The binder covers a patch of strands and loops, including two tryptophans and a glycine-rich turn, on an Imm27 family immunity protein from an unclassified Shimia. The target sequence may represent one domain of that protein.

Target: MTNSPKKPLAGSWVKQGSSIVADQTELEIERRMREDLQQVSASDDGWDRLLVDPLDGTYWELTFPQSQMHGGGPKLLSPVPLILAQTKYGL

Starting design: SNEEDLEFVKELLKELEKEFEEAIKNKDPEKLKEKVEEMNKEIKDRLGIKIEERYDSSDEDLKDIFIFAEFYNNYYVMFKLLYEILKEQ

The predicted pose of the binder on its target:
């Protein structure tokens, strides 16, 4: 198993003045989801997602660590090893 | 007082959970959206904090159970964050 040199992106929501807004990391996660990454699978319940960066073949997992249930809240985008992609997502 | 504001947000969290359960039971996701709009107004009126609309969803989209659950969880996490912000003041 090869660990990626890339780091997880942990999004957050923060108070800015009189508003609660996405921080820069949350916005970057959203941009990468829209522009850079391709979803290739989802967990059995459909909420966690496996994506690939087509430029370098790195696998990434999208989860919602702050949610009470599934989905919602700030996102966590983490590089994941192939073994996790195979076992959790059926690659 | 800060203690009163903390209790206000705690009660909003309880009410949000109850309204989510009722909306599922009654198959009426628009009712939860209406309640959240009321809660957002109460938060702004009482605390001066605007909840950004990026977390909103259309009535038609809320008929999808996954979108509805995500809508609920977004607001739950938002109100919980508000509670934590107030607690640290």
């Amino acid at each position: 198993m090869t660990n990626s040199p890339k780091k997880p992106l942990a999004g957050s929501w923060v108070k800015q003045g009189s508003s609660i807004v996405a921080d820069q990391t949350e916005l970057e996660i959203e941009r990468r989801m829209r522009e850079d990454l391709q979803q290739v699978s989802a967990s059995d319940d459909g909420w966690d997602r496996l994506l690939v960066d087509p430029l370098d073949g790195t696998y990434w997992e999208l989860t919602f660590p702050q949610s009470q249930m599934h989905g919602g809240g700030p996102k966590l985008l983490s590089p994941v090893p192939l073994i996790l992609a195979q076992t959790k997502y059926g690659l | 007082s800060n203690e009163e504001d903390l209790e206000f947000v705690k009660e909003l969290l309880k009410e949000l959970e109850k309204e989510f359960e009722e909306a599922i039971k009654n198959k009426d996701p628009e009712k939860l959206k209406e309640k959240v709009e009321e809660m957002n107004k109460e938060i702004k009126d009482r605390l001066g904090i605007k909840i950004e609309e990026r977390y909103d969803s259309s009535d038609e989209d809320l008929k999808d159970i996954f979108i509805f659950a995500e809508f609920y969880n977004n607001y739950y996490v938002m109100f919980k964050l508000l509670y934590e912000i107030l607690k640290e003041q």

This 89-residue minibinder meets the target mainly through helix 4 and a loop. Each step mutates the parent, meaning the best design so far. All structures and outcomes here come from computational predictions assessed at the interface, and none is measured.

## Step 1: R54V

Binder loop residue R54 only grazes target A22, L27 and E30. What happens when it becomes valine?

Prediction: The variant underperforms in silico by a wide margin, with no reliable pose. Such faint contacts do not explain the loss. The parent stays.

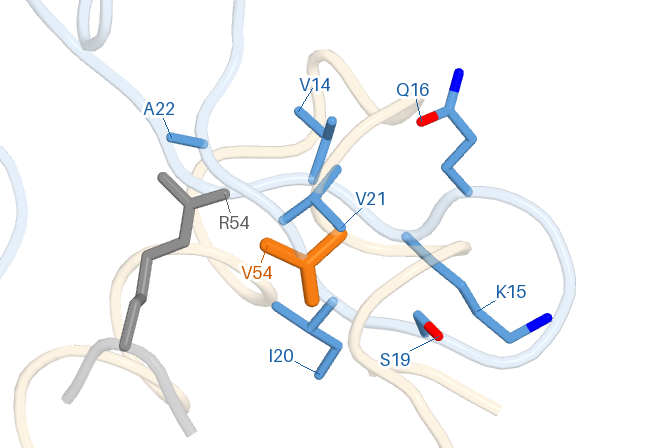
R54V is overlaid on the parent's pose near target I20, V21 and A22, with the old side chain gray, the new one orange and target residues blue. Throughout, dashed lines are the polar contacts of just the one model drawn; the text counts only contacts that most of the models share.

## Step 2: F66S

In binder helix 4, F66 rests against target W47. How does a small, polar serine fare here?

Prediction: F66S is computed to be highly favorable and is carried forward. The pose shifts, bringing S66 against target G46 and R49 and binder F20 onto W47, while binder Y55 leaves target W13. Removing the bulky ring probably lets the helix settle differently.

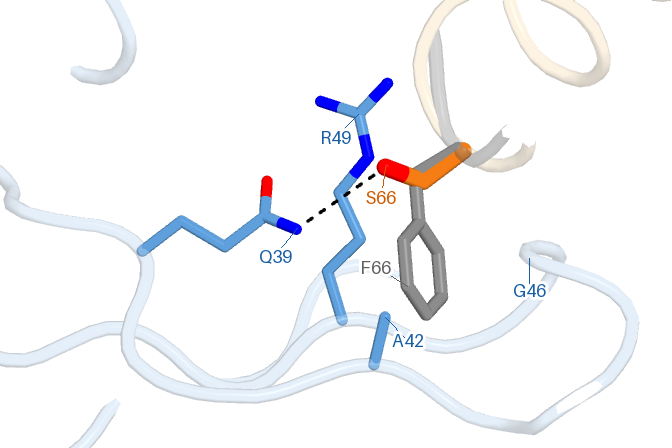
F66S is shown near target G46 and R49, with the old binder laid onto the new pose.

## Step 3: E17D, I51V, N73K, L81M

Binder E17 hydrogen-bonds to target H70, and loop residue I51 touches target I20. In helix 4, N73 contacts target W47, F64 and the G73 backbone, while L81 lies on target W13 and V14. What do these four mutations do together?

Prediction: The set is computed to be strongly unfavorable, and no dependable pose emerges. Lysine may be too long for the space at binder position 73, but no single mutation can be blamed. The parent is retained.

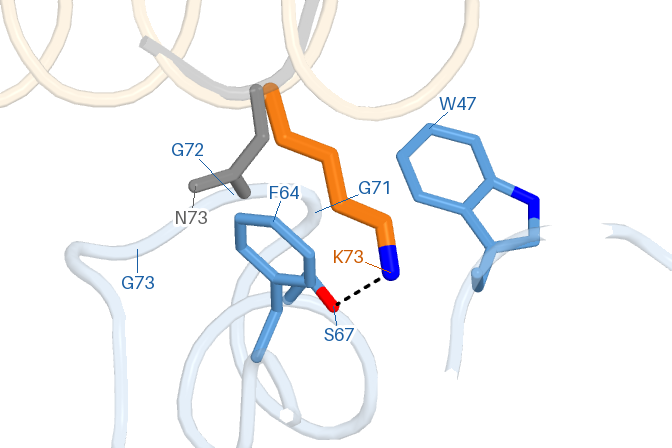
N73K is shown with target W47, F64 and G71 to G73.

## Step 4: I51L, Y72A, K80Y, I85T

Binder I51 touches target I20. Along helix 4, Y72 meets target W47 and the H70 backbone, K80 has no lasting partner, and I85 leans on target K15. How does this combination compare?

Prediction: It heavily underperforms the parent in silico and is dropped, its placement uncertain. Y72A and I85T both remove packing surface, a possible cause that this step cannot isolate.

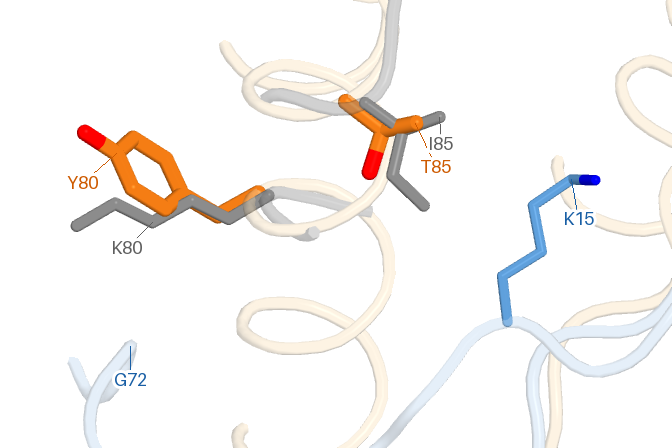
K80Y and I85T are overlaid on the parent's pose near target K15 and G72.

## Step 5: I51L

What if the only mutation is leucine for binder I51, the loop residue against target I20?

Prediction: The change is computed to be about neutral, so I51 stays. Leucine keeps the I20 contact, suggesting that either hydrophobic shape fits. I51L alone therefore does not account for step 4.

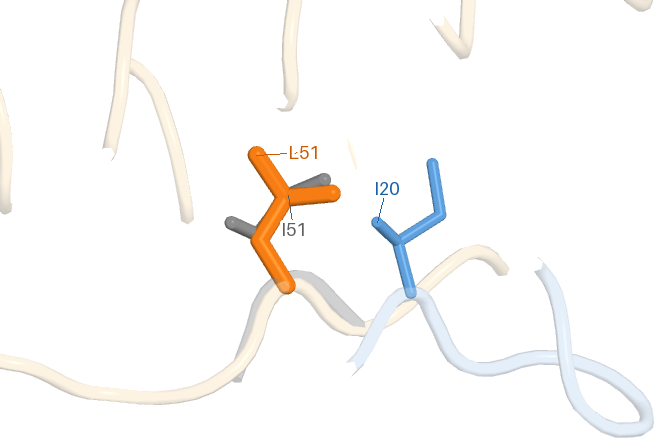
I51L is shown beside target I20.

## Step 6: I49L

Binder I49, in the same loop, sits against target S18 and I20. What does leucine do here?

Prediction: I49L is computed to be very unfavorable, leaving no trustworthy pose, and is discarded. Isoleucine branches close to the backbone and favors extended conformations, which may help hold this segment along the target strand.

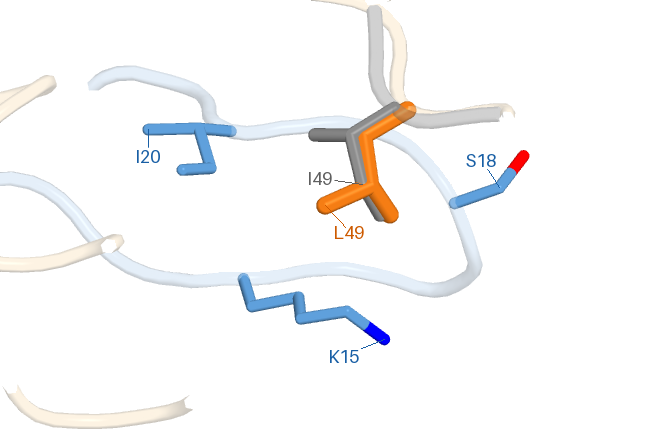
I49L is overlaid on the parent's pose beside target K15, S18 and I20.

## Step 7: F20V, I49L, K50S, E70A

Binder F20, in helix 1, touches target W47, and I49 touches target S18 and I20. Binder K50 pairs its backbone with those of S18 and I20, while E70 in helix 4 forms salt bridges with target R49 and K75. What follows when all four change?

Prediction: In silico, the variant underperforms severely and has no settled pose, so the parent stands. Removing the salt bridges plausibly hurts, but I49L is damaging by itself, which leaves the cost of the others unknown.

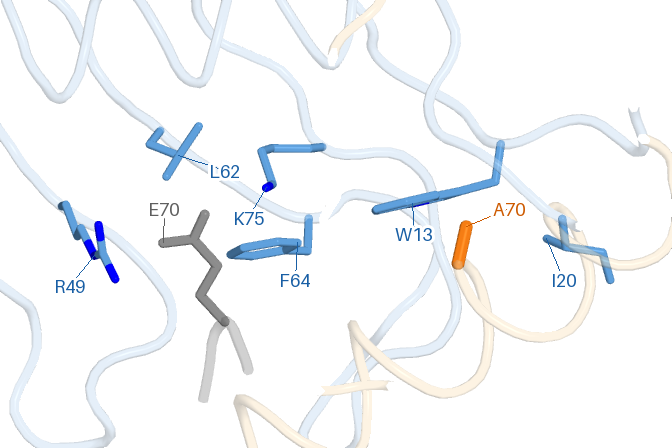
E70A is overlaid on the parent's pose near target R49, F64 and K75.

## Step 8: R54V, A69N, N74D, V77S

Binder R54 now touches target W13 and forms a salt bridge with target E30. In helix 4, A69 meets target W47, N74 contacts target W13 and hydrogen-bonds to K75, and V77 lies on target W13, G72 and G73. How does this group fare?

Prediction: It outperforms the parent in silico, and all four mutations are kept. Binder N69 hydrogen-bonds to the backbone of target D45 and G46, and S77 to that of G72. Binder D74 forms a salt bridge with target K75, despite lying near the acidic E26 and E30, and V54 still touches W13.

The new polar pairings may explain the gain, though none is tested alone. R54V, costly in step 1, is accommodated with this pose and these companions.

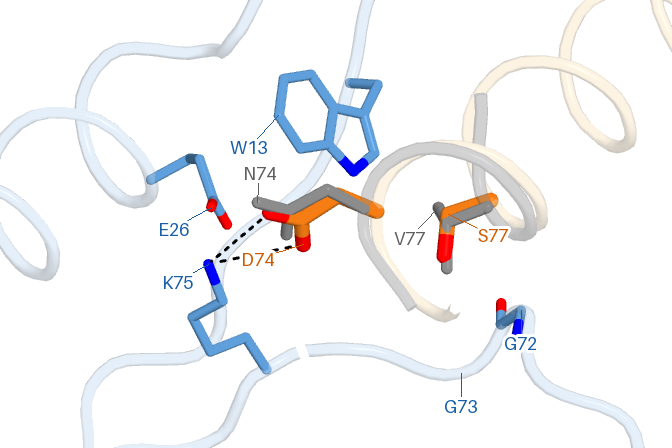
N74D and V77S are shown with target W13, E26, G72, G73 and K75.

## Step 9: N73A

Binder N73 nestles against target W47 and F64 and hydrogen-bonds to the backbone of G72 and G73. What is the effect of trimming it to alanine?

Prediction: The two designs perform about equally in silico, and N73 remains. Alanine loses the hydrogen bonds but still touches both rings, and binder Y72 regains contact with W47. Packing may make up for the missing bonds.

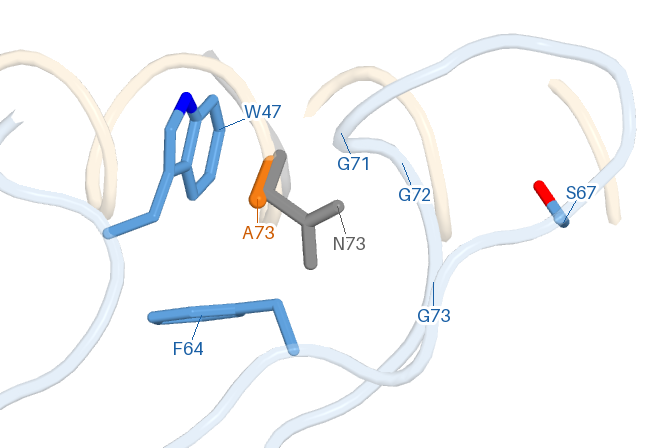
N73A is shown with target W47, F64, G72 and G73.

## Step 10: Y76K

Binder Y76, in helix 4, lies over target G71 and G72. How does lysine compare?

Prediction: Y76K is computed to be favorable and joins the parent. K76 touches target G72 without forming a salt bridge, while binder Y72 gains contact with target W47 and binder N73 with G71. A flexible chain may let the helix fit the glycine-rich turn better than a rigid ring does.

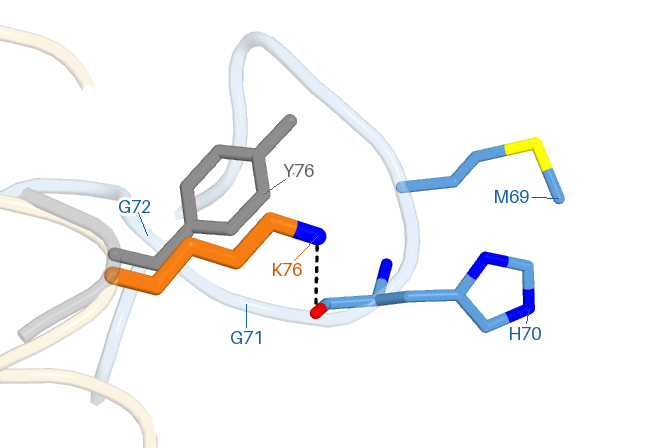
Y76K is shown beside target M69, H70, G71 and G72.

## Step 11: D74E

Binder D74 touches target W13 and pairs with K75, close to target E26 and E30. What does lengthening it by one carbon do?

Prediction: D74E underperforms sharply in silico and is not kept. Glutamate has the same partners, so its contacts offer little explanation. The longer chain may fit poorly beside the target's acids.

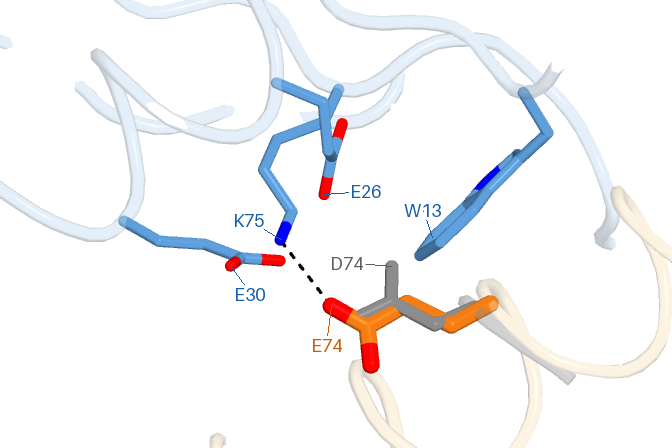
D74E is shown with target W13, E26, E30 and K75.

## Step 12: E70K

Binder E70 forms salt bridges with target R49 and K75 and rests on F64. What happens when its charge is reversed?

Prediction: The reversal is computed to be highly unfavorable, and E70 stays. The binder adopts a different pose, with K70 pairing with target E61 and touching target L76 and S78. Repulsion from R49 and K75 probably disfavors the original placement.

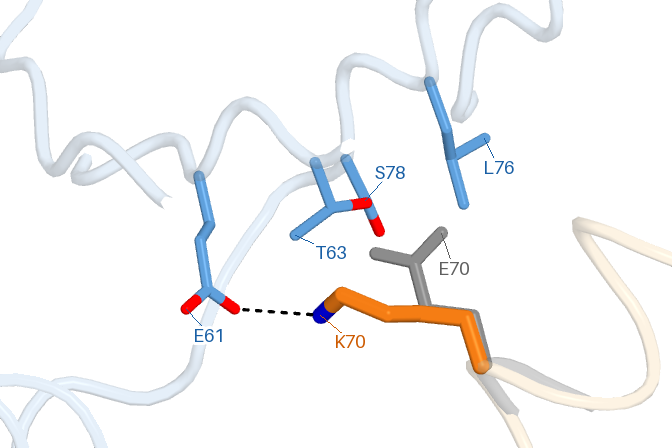
E70K is shown near target E61, L76 and S78, with the old binder laid onto the new pose.

## Step 13: K50R

Binder K50 touches target S19 and makes backbone hydrogen bonds with S18 and I20. How does arginine perform in this loop?

Prediction: There is little computed difference, so the parent is unchanged. R50 keeps the backbone pairing and adds a hydrogen bond to S19. The main chain likely matters more here than the choice of basic side chain.

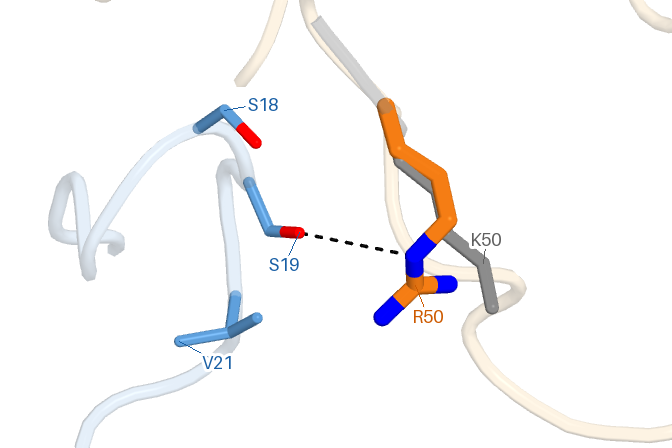
K50R is shown with target S18, S19 and V21.

## Step 14: I65Y

Binder I65, in helix 4, touches target G46. What does a larger, aromatic residue bring?

Prediction: I65Y roughly matches the parent in silico and is not adopted. Tyrosine only brushes G46, while binder E52 picks up target S19 and binder V54 reaches target L27. Position 65 seems peripheral, with room for either residue.

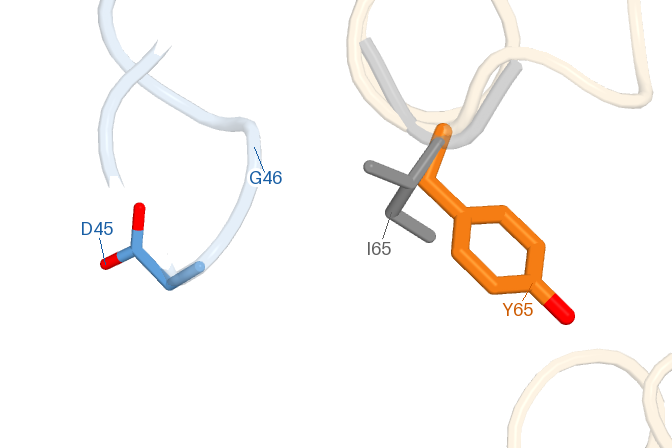
I65Y is shown next to target D45 and G46.

## Step 15: L82Q

Binder L82, in helix 4, lies against target I20. What results from a polar glutamine of similar size?

Prediction: The mutation is computed to be strongly unfavorable, with no convincing pose, and L82 stays. An amide is probably a poor partner for hydrophobic I20, and it may also disturb the binder's own packing.

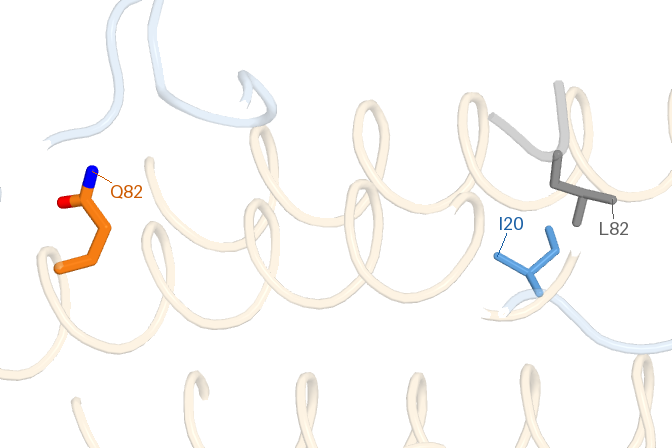
L82Q is overlaid on the parent's pose beside target I20.

## Step 16: N69W

Binder N69 touches target W47 and hydrogen-bonds to the backbone of D45 and G46. How does tryptophan fare next to W47?

Prediction: N69W underperforms badly in silico, cannot be placed reliably, and is dropped. Both alanine and asparagine fit here in earlier designs, so excess bulk is the likely problem, perhaps compounded by the lost hydrogen bonds.

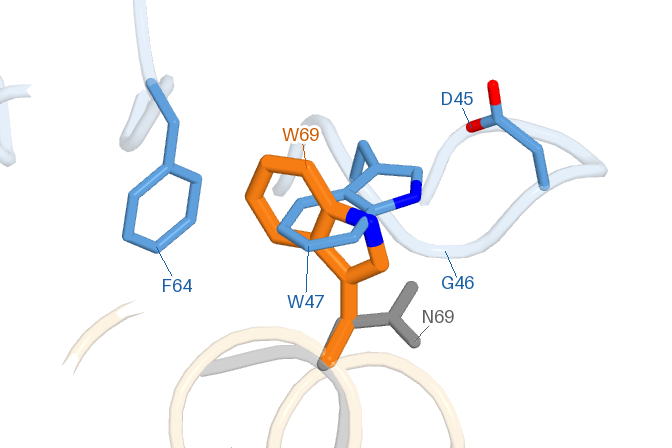
N69W is overlaid on the parent's pose near target D45, G46, W47 and F64.

## Step 17: E70D

Binder E70 spans target R49 and K75 while touching F64. What happens with a shorter side chain of the same charge?

Prediction: E70D is computed to be very unfavorable, and the parent remains. Aspartate keeps the salt bridge to R49 but loses K75 and F64. The site appears to need glutamate's reach as well as its charge.

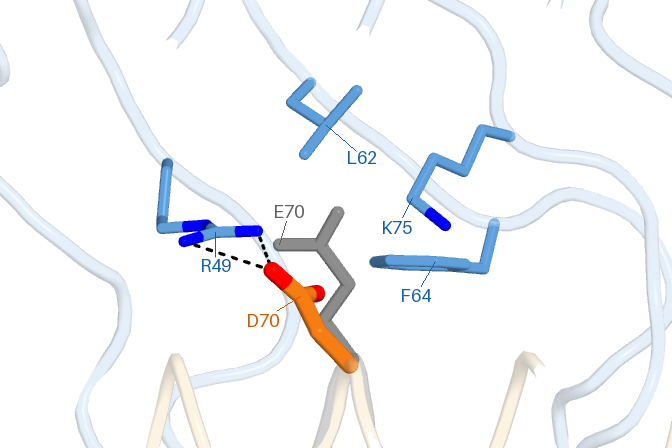
E70D is shown with target R49, L62, F64 and K75.

## What this target wants

The best design comes from step 10 and carries R54V, F66S, A69N, N74D, Y76K and V77S. It far outperforms the starting design in silico, with a confidently predicted interface.

Final design: SNEEDLEFVKELLKELEKEFEEAIKNKDPEKLKEKVEEMNKEIKDRLGIKIEEVYDSSDEDLKDISIFNEFYNDYKSMFKLLYEILKEQ

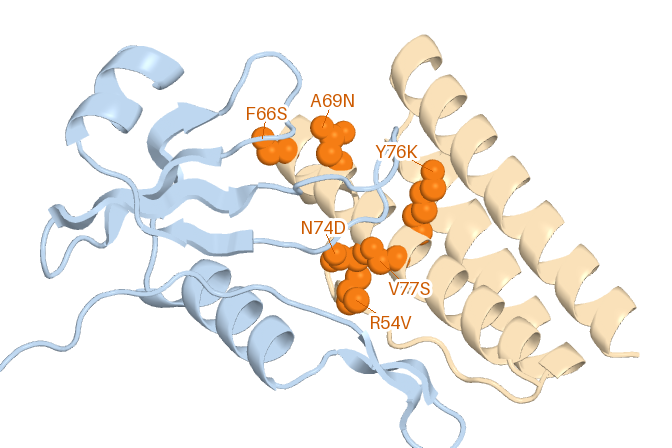
The final complex shows the target in pale blue and the binder in pale orange, with side chains that differ from the start as orange spheres.

The predictions favor a binder loop that pairs its backbone with target S18 and I20, through binder positions 50 and 52. Hydrophobic residues surround target I20 and W13: isoleucine at binder 49, isoleucine or leucine at 51, and M78, L81 and L82 from helix 4. Binder F20 and Y72 add aromatic contacts with target W47.

Along helix 4, the models prefer glutamate at 70 to reach target R49 and K75, and aspartate over glutamate at 74. Small polar residues at binder 66, 69 and 77 meet the exposed backbone of the target's loops, although the last two are only introduced as part of a group. Lysine is preferred to tyrosine at 76, while binder 50, 65 and 73 each tolerate the single substitution tried there.

The predictions argue against large rings at binder 66 and 69, leucine at 49, a polar glutamine at 82, and a shorter or positively charged side chain at 70.